Reading a nanobody interface on a TusA-family protein

The target is a sulfurtransferase TusA-family protein from the Vibrio harveyi group, and the sequence shown may be only one domain of it. The surface covered by the binder, a nanobody, combines helix residues, neighboring strands and a loop. It offers greasy patches, exposed backbone and several charged side chains. Every structure and every gain, loss or tie described here was computed, not measured, so whether any of these designs really binds is unknown.

Target sequence: MGAWMELDTRGYPCPEPVAMTKVKLRHMNYGDSIVVINDTPSCIRDLQRLCTFLDHTLIAVEYNGPIARVTIRKGLEGEDY
Starting nanobody: QVQLVESGGGSVQAGGSLRLSCAASGSTLSDYNNAWFRQAPGKGREGVAVIALTTHYADAVKGRFTISQDNAKNTLYLQMNSLKPEDTAMYYCAAARKVVIIDGTLVSGNIDYWGQGTQVTVSS

A model of the two together, with the target as the first chain:
Amino acid sequence: MGAWMELDTRGYPCPEPVAMTKVKLRHMNYGDSIVVINDTPSCIRDLQRLCTFLDHTLIAVEYNGPIARVTIRKGLEGEDY
Amino acid sequence: QVQLVESGGGSVQAGGSLRLSCAASGSTLSDYNNAWFRQAPGKGREGVAVIALTTHYADAVKGRFTISQDNAKNTLYLQMNSLKPEDTAMYYCAAARKVVIIDGTLVSGNIDYWGQGTQVTVSS
């Protein structure tokens, strides 16, 4: 079971939340997960697109009031053996 | 306390269009995340579209269906274009404080309020 962490990206203008998420993903272990917290629609869409482009897994998106929690697992395809 | 009433269902030939409406009372739709689900005979209830901070569509309906909301009328809509026989189902309006999409699938487990449904039948 991989480790979990949270990253609160509220208060940063796009594209900063994506850049912050990329940095965290780069330093995470394979199979670890990150929950990215954001409240800006365009940033949330960018986070989803990030998963597609970098072959990380978009596990879940939770909308609770004005806040989204985007769960990303560090992917296998870009790191495949 | 919230009541959701769907309308606009009916029978249509494949390739046709329908617009579903969901009139809400007892609360304001803008305070919720709002969605459409559908249930075909012999199958479970599946998520079709959600309007929340962002919108999400089931893969089977992307590019054909559009969810929208008119807050002045307190009404949720589903515009269904290019209908196929496999779209035949009972369509339900749903509202929730929290909605969850897992592996691209809108799940029903957190829905607070359901409408009674409106039937859509698409003939070939």

Residues are numbered sequentially along each chain. On the target, P41 and I44 lie in helices, E62 and Y63 in a strand, and G65 and P66 in a loop. In the starting model, binder residues A52, L53 and T54 of CDR2 met Y63 and the helix residues. CDR3 ran alongside the target strand, with backbone H-bonds from binder R97, V99, I101 and D103 to target G65, Y63, V61 and I59. This design was the first parent; a mutant replaced it only if it was predicted to bind better.

Mutant 1 carried the swap R97H in CDR3. According to the structural model, R97H left binding to the target about unaffected, and the parent stayed. R97 had met target G65 through a backbone H-bond, and H97 kept it. Since the backbone makes this contact, the side chain probably matters little here.

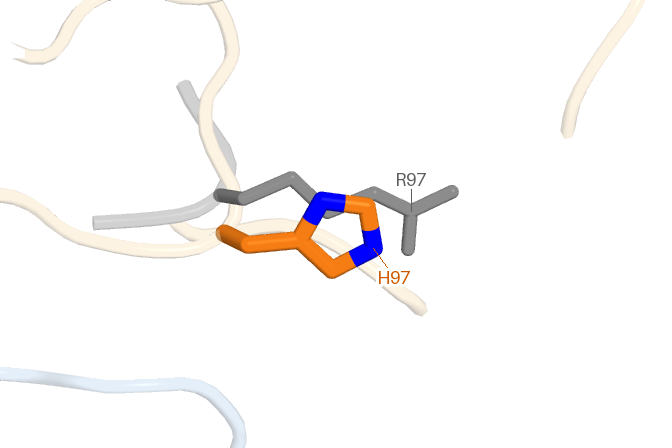
Close-up of R97H, with the old side chain in gray and the new one in orange; target residues would be blue, but none is close enough to be drawn. The close-ups each come from a single predicted structure, whose polar contacts are dashed; only those that persist from model to model count as bonds in the text.

Mutant 2 carried N33F in CDR1. Relative to the parent, predicted binding improved, and this mutant became the new parent. N33 had made only slight contact with target Y63 and G65, whereas F33 lay firmly against Y63, N64 and G65. A larger, aromatic side chain probably suits this surface better than a small polar one. Nearby, binder L53 also gained contact with target P66 and I67, while giving up D39 and P41.

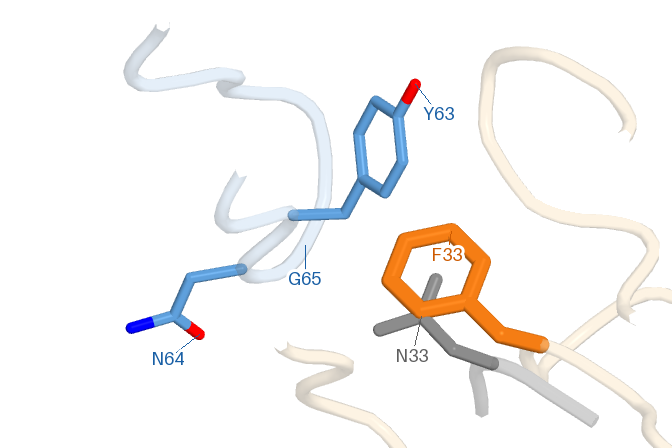
Close-up of N33F with target residues Y63, N64 and G65.

Mutant 3 combined A52L in CDR2 with V99I in CDR3. As a result of the two swaps, much of the affinity was predicted to be lost, and the parent was kept. In the parent, A52 and V99 both touched target Y63, and V99 also made a backbone H-bond to it. The model gave no reliable placement for the mutant, so its new contacts cannot be read. Both swaps add bulk beside Y63, which may crowd the site, but neither can be blamed alone.

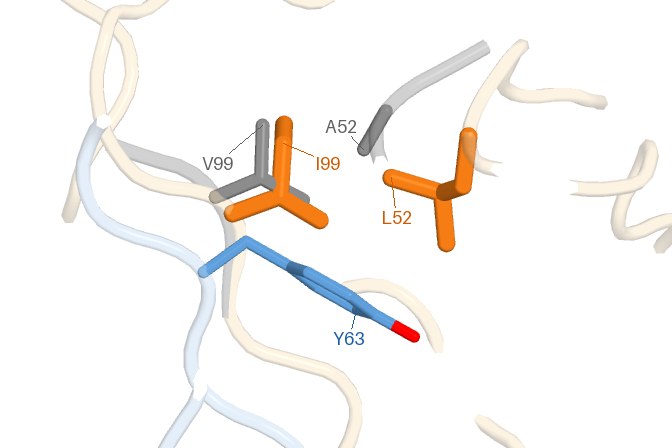
Close-up of V99I and A52L with target residue Y63.

Mutant 4 combined R97K, K98N and D103Y, all in CDR3. Predicted binding was enhanced by the set, which became the new parent. K97 kept the backbone H-bond to target G65. K98 had formed a salt bridge with E62; N98 instead made side-chain H-bonds to E62 and to the backbone of Y63. D103 had offered only a backbone H-bond to I59. Y103 kept that, lay against T57, I59 and E77, and added an H-bond to E77. The extra contact at 103 is a plausible source of the gain, though the swaps were not separated.

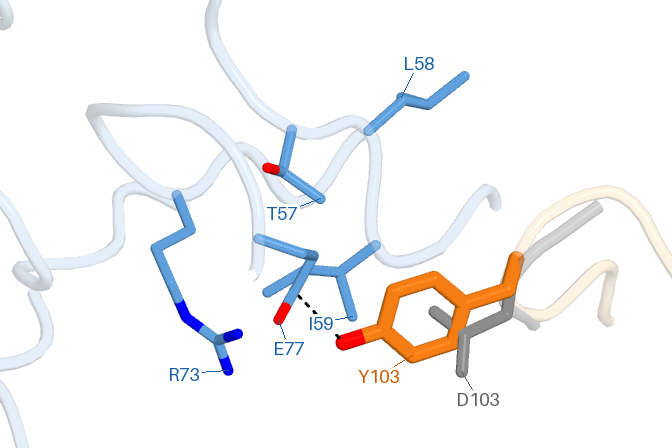
Close-up of D103Y with target residues T57, L58, I59, R73 and E77.

Mutant 5 combined F33A, L53G and N98S. It probably bound much less strongly, by the model's estimate, and was dropped. A33 lost F33's contacts with target Y63, N64 and G65. G53 kept only faint contact with P41 and Y63, where L53 had covered I44, Y63, P66 and I67. S98 touched N64 but lost the H-bonds of N98. Binder H56 picked up H-bonds to Q48 and Y63, evidently without making up the difference. Removing two large nonpolar side chains probably exposed too much greasy surface, though the three swaps were tested together.

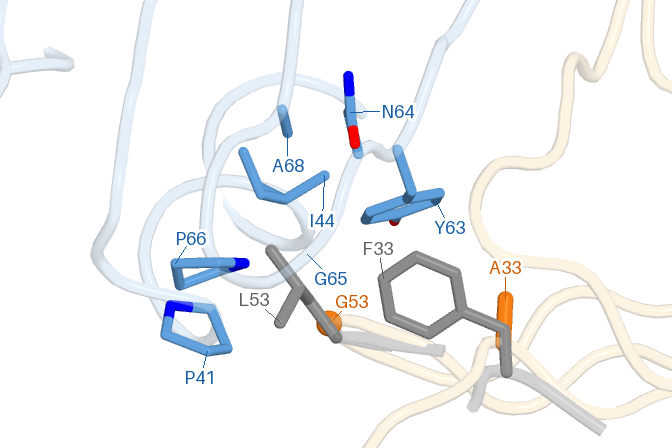
Close-up of L53G and F33A with target residues P41, I44, Y63, N64, G65, P66 and A68.

Mutant 6 combined Y103D with I111M, both in CDR3. Introducing them into the binder sharply decreased its predicted affinity for the target, so the parent stayed. D103 kept the backbone H-bond to target I59 but lost the packing against T57, I59 and E77 and the H-bond to E77. An acidic side chain is probably a poor neighbor for acidic E77. Neither I111 nor M111 held a steady contact with the target, so the contacts say nothing about that swap's share.

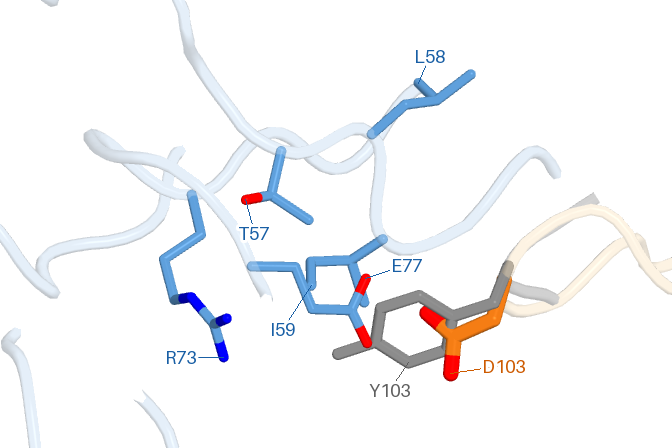
Close-up of Y103D with target residues T57, L58, I59, R73 and E77.

Mutant 7 carried V99H. According to the structural model, V99H greatly decreased binding to the target, and it was set aside. V99 had lain against target Y63 and made a backbone H-bond to it. H99 lost both, turning to E62 and N64 with an H-bond to E62, and the whole pose shifted. Binder F33, L53 and N98 each lost a contact as well. The larger, more polar ring probably could not take the place of compact, nonpolar valine.

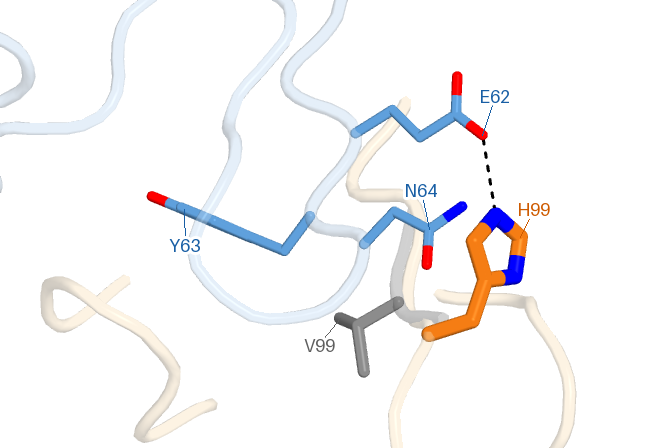
Close-up of V99H with target residues E62, Y63 and N64.

Mutant 8 carried N98S alone. Relative to the parent, predicted binding persisted about unchanged, and the parent was kept. N98 had made side-chain H-bonds to target E62 and to the backbone of Y63; S98 simply rested against N64. Those H-bonds therefore seem to have contributed little on balance. This also suggests that the large loss in mutant 5 came mainly from F33A, L53G or both.

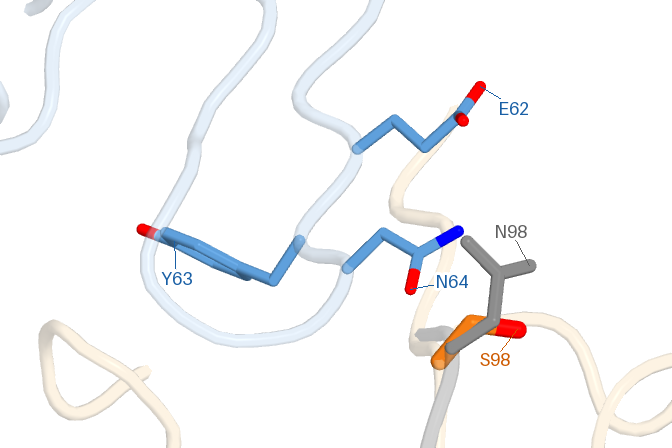
Close-up of N98S with target residues E62, Y63 and N64.

Mutant 9 carried L53E. As a result, much of the affinity toward the target was predicted to be lost, and the parent stayed. L53 had covered target I44, Y63, P66 and I67. E53 touched only P41 and Y63. New contacts from binder H56 to Y63 did not rescue it. A charged side chain is probably ill suited to this largely nonpolar pocket.

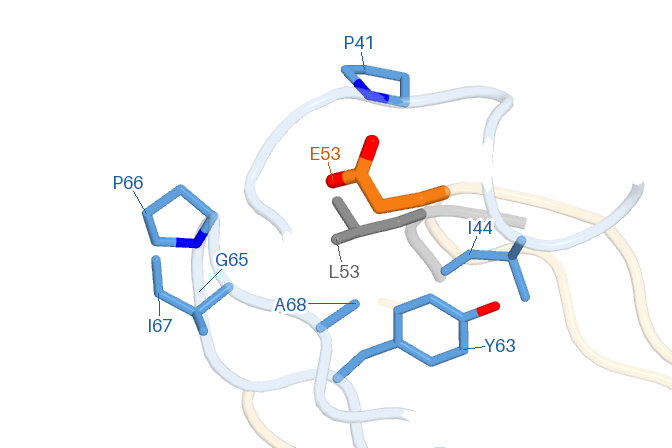
Close-up of L53E with target residues P41, I44, Y63, G65, P66, I67 and A68.

Mutant 10 carried L53T. Predicted binding to the target was greatly diminished by it, and the parent was retained. T53 still met target I44 and Y63, and gained P41, but no longer reached P66 or I67. Its side chain is shorter and more polar than leucine's, which probably leaves that end of the patch poorly filled. Binder Y103 also lost its H-bond to E77.

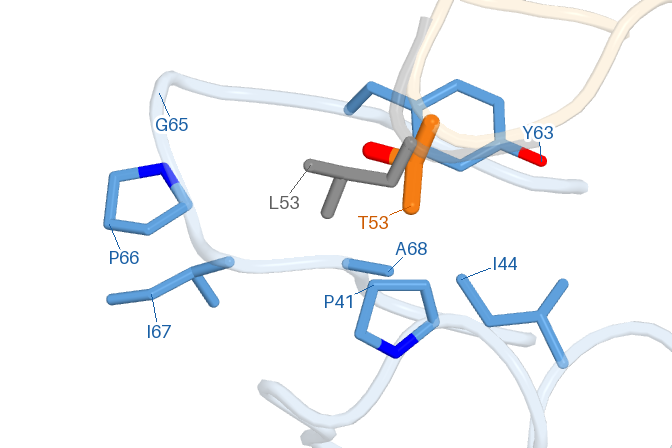
Close-up of L53T with target residues P41, I44, Y63, G65, P66, I67 and A68.

Mutant 11 combined L53G, N98R and Y103D. It probably bound less strongly, by a plain margin in the prediction, and the parent stayed. G53 again kept only faint contact with target P41 and Y63. R98 formed a salt bridge with E62 and touched N64. D103 retained just the backbone H-bond to I59. The new charge pairing at 98 probably did not offset the contacts lost at 53 and 103, but the mutant does not divide the loss between them.

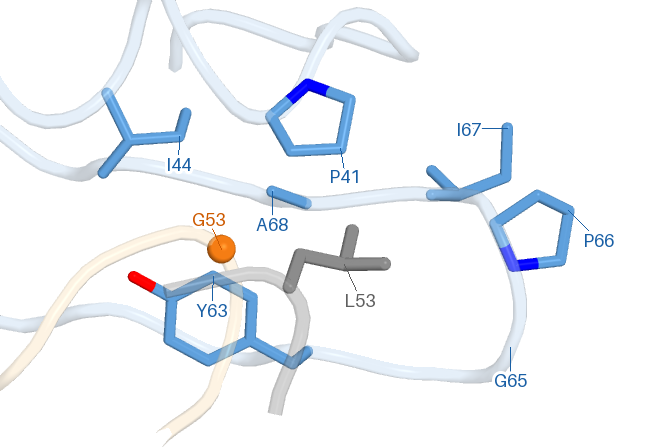
Close-up of L53G with target residues P41, I44, Y63, G65, P66, I67 and A68.

Mutant 12 combined N98P, V100T and Y103F. Introducing these swaps into the binder greatly decreased its predicted affinity for the target, and it was not carried forward. The parent had used N98 and V100 at target E62, and Y103 at T57, I59 and E77. The mutant could not be placed dependably, so its contacts offer no explanation, and none of the three swaps can be singled out.

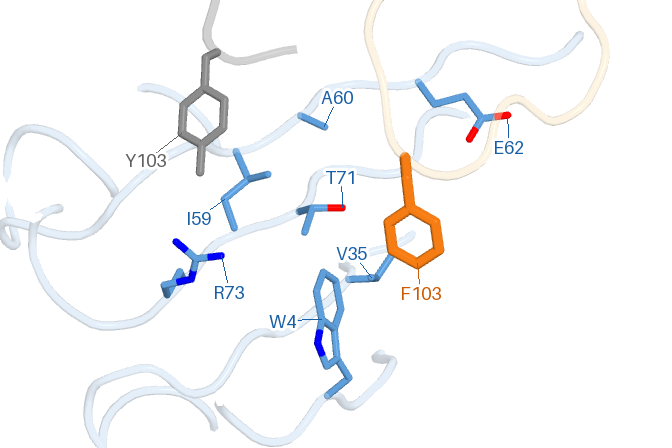
Close-up of Y103F, laid onto the parent's pose, with target residues W4, V35, I59, A60, E62, T71 and R73.

Mutant 13 combined N98R with Y103R. According to the structural model, the pair increased binding to the target, and this mutant became the new parent. R98 replaced the H-bonds of N98 with a salt bridge to target E62, and lay against E62 and N64. R103 kept the backbone H-bond to I59 and exchanged the tyrosine's H-bond to E77 for a salt bridge. It also sat near R73, a positive charge that probably offsets part of the benefit. Two basic side chains facing two acidic ones is a sensible reading of the gain, but their shares are unknown.

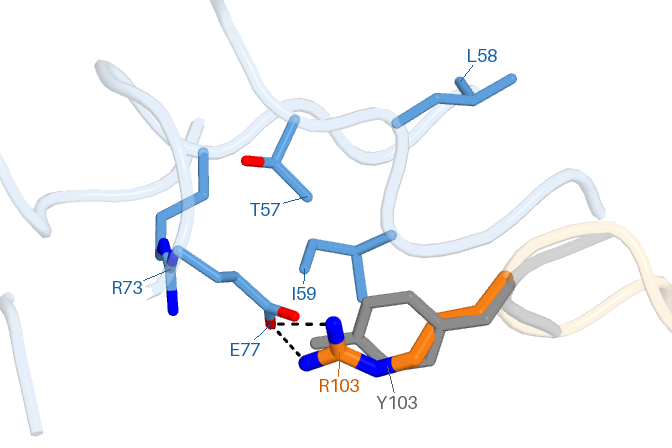
Close-up of Y103R with target residues T57, L58, I59, R73 and E77.

Mutant 14 combined A52L, K97R and I102Y. Relative to the parent, predicted binding deteriorated badly, and the parent stayed. L52 still touched target Y63, R97 kept the backbone H-bond to G65, and Y102 made only the same slight contact with I59 and A60 as I102. The visible damage was next door: binder L53 lost I44, Y63 and P66. Bulkier L52 may have displaced it, but the combination leaves this open.

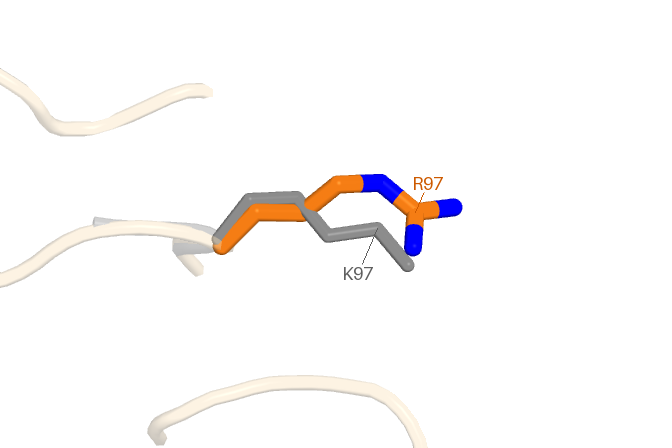
Close-up of K97R; no target residue is close enough to be drawn.

Mutant 15 combined L53Y with I101T. As a result, much of the affinity was predicted to be lost, and the parent was kept. Y53 met target P41, I44, Y63 and G65, with a side-chain H-bond to the backbone of G65, but lost P66 and I67. T101 preserved the backbone H-bond to V61. Tyrosine's bulk and polar end probably fit this patch less well than leucine, though I101T may have contributed.

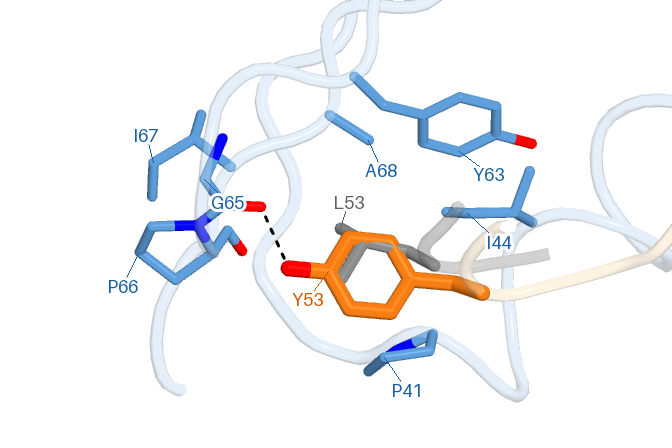
Close-up of L53Y with target residues P41, I44, Y63, G65, P66, I67 and A68.

Mutant 16 carried I102P. Predicted binding to the target was greatly diminished by it, and it was dropped. P102 made the same slight contact with target I59 and A60 as I102, so direct contact does not explain the result. Binder R98 stopped lying against E62, while H56 and I101 gained contacts with Y63. Proline's rigidity may have disturbed CDR3.

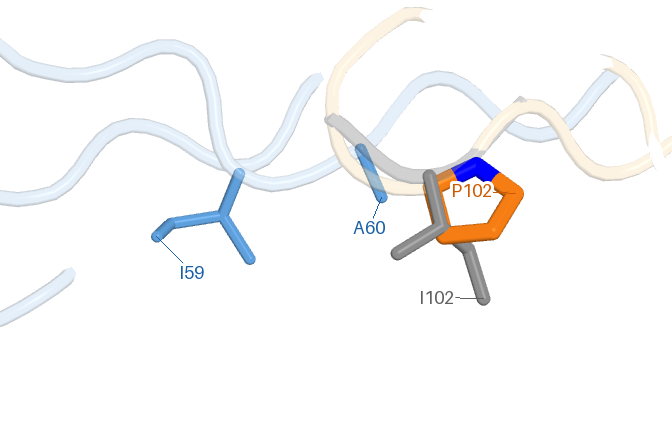
Close-up of I102P with target residues I59 and A60.

Mutant 17 carried R98Y. It probably bound much less strongly, according to the prediction, and the parent stayed. R98 had formed a salt bridge with target E62 and lain against N64. Y98 cannot carry that charge, and the model found no dependable pose. Lost charge alone is not a full explanation, since uncharged N98 and S98 were tolerated in an earlier parent; tyrosine's bulk may also matter.

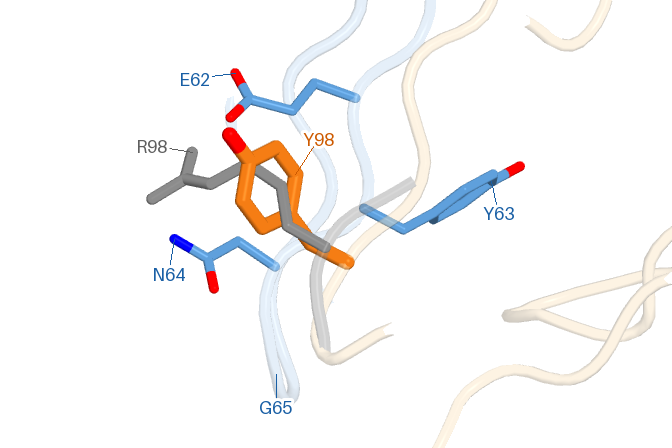
Close-up of R98Y, laid onto the parent's pose, with target residues E62, Y63, N64 and G65.

The best design overall was therefore mutant 13, predicted to bind far better than the starting nanobody. It differs from the start by N33F, R97K, K98R and D103R.

Final nanobody: QVQLVESGGGSVQAGGSLRLSCAASGSTLSDYFNAWFRQAPGKGREGVAVIALTTHYADAVKGRFTISQDNAKNTLYLQMNSLKPEDTAMYYCAAAKRVVIIRGTLVSGNIDYWGQGTQVTVSS

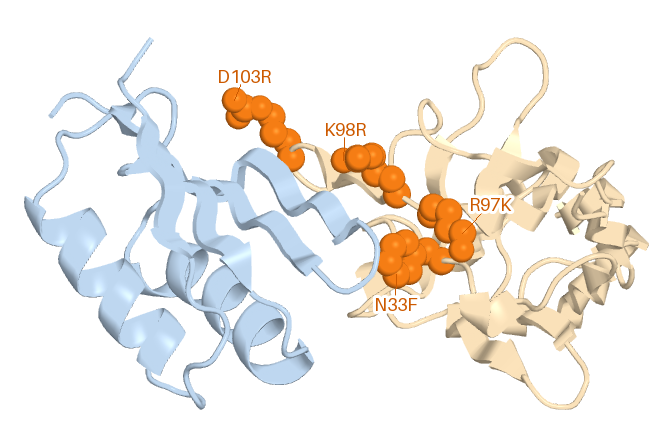
The whole final complex, with the target in pale blue, the binder in pale orange and the side chains that differ from the start as orange spheres.

What this target wants, as far as the predictions favor anything, begins with a nonpolar grip around Y63. At binder position 33, they favor phenylalanine over asparagine. At 53, they favor leucine: glycine, glutamate, threonine and tyrosine all lost contact with P66 and I67 and scored worse, although only glutamate and threonine were tested alone. Valine at 99 suits Y63, and histidine there is best avoided. Small A52 looks worth keeping, but leucine was tried only alongside other swaps.

The second need is an intact CDR3 backbone beside the target strand. Position 97 seems tolerant, since its contact comes from the backbone, while proline at 102 is a clear risk.

The third is charge that complements the target. Arginines at 98 and 103, facing E62 and E77, were favored as a pair. Position 98 also accepted asparagine or serine when 103 was tyrosine, but tyrosine at 98 fared badly beside R103. At 103, both tyrosine and arginine appeared in improved designs, whereas returning to aspartate accompanied losses each time, always with other swaps present.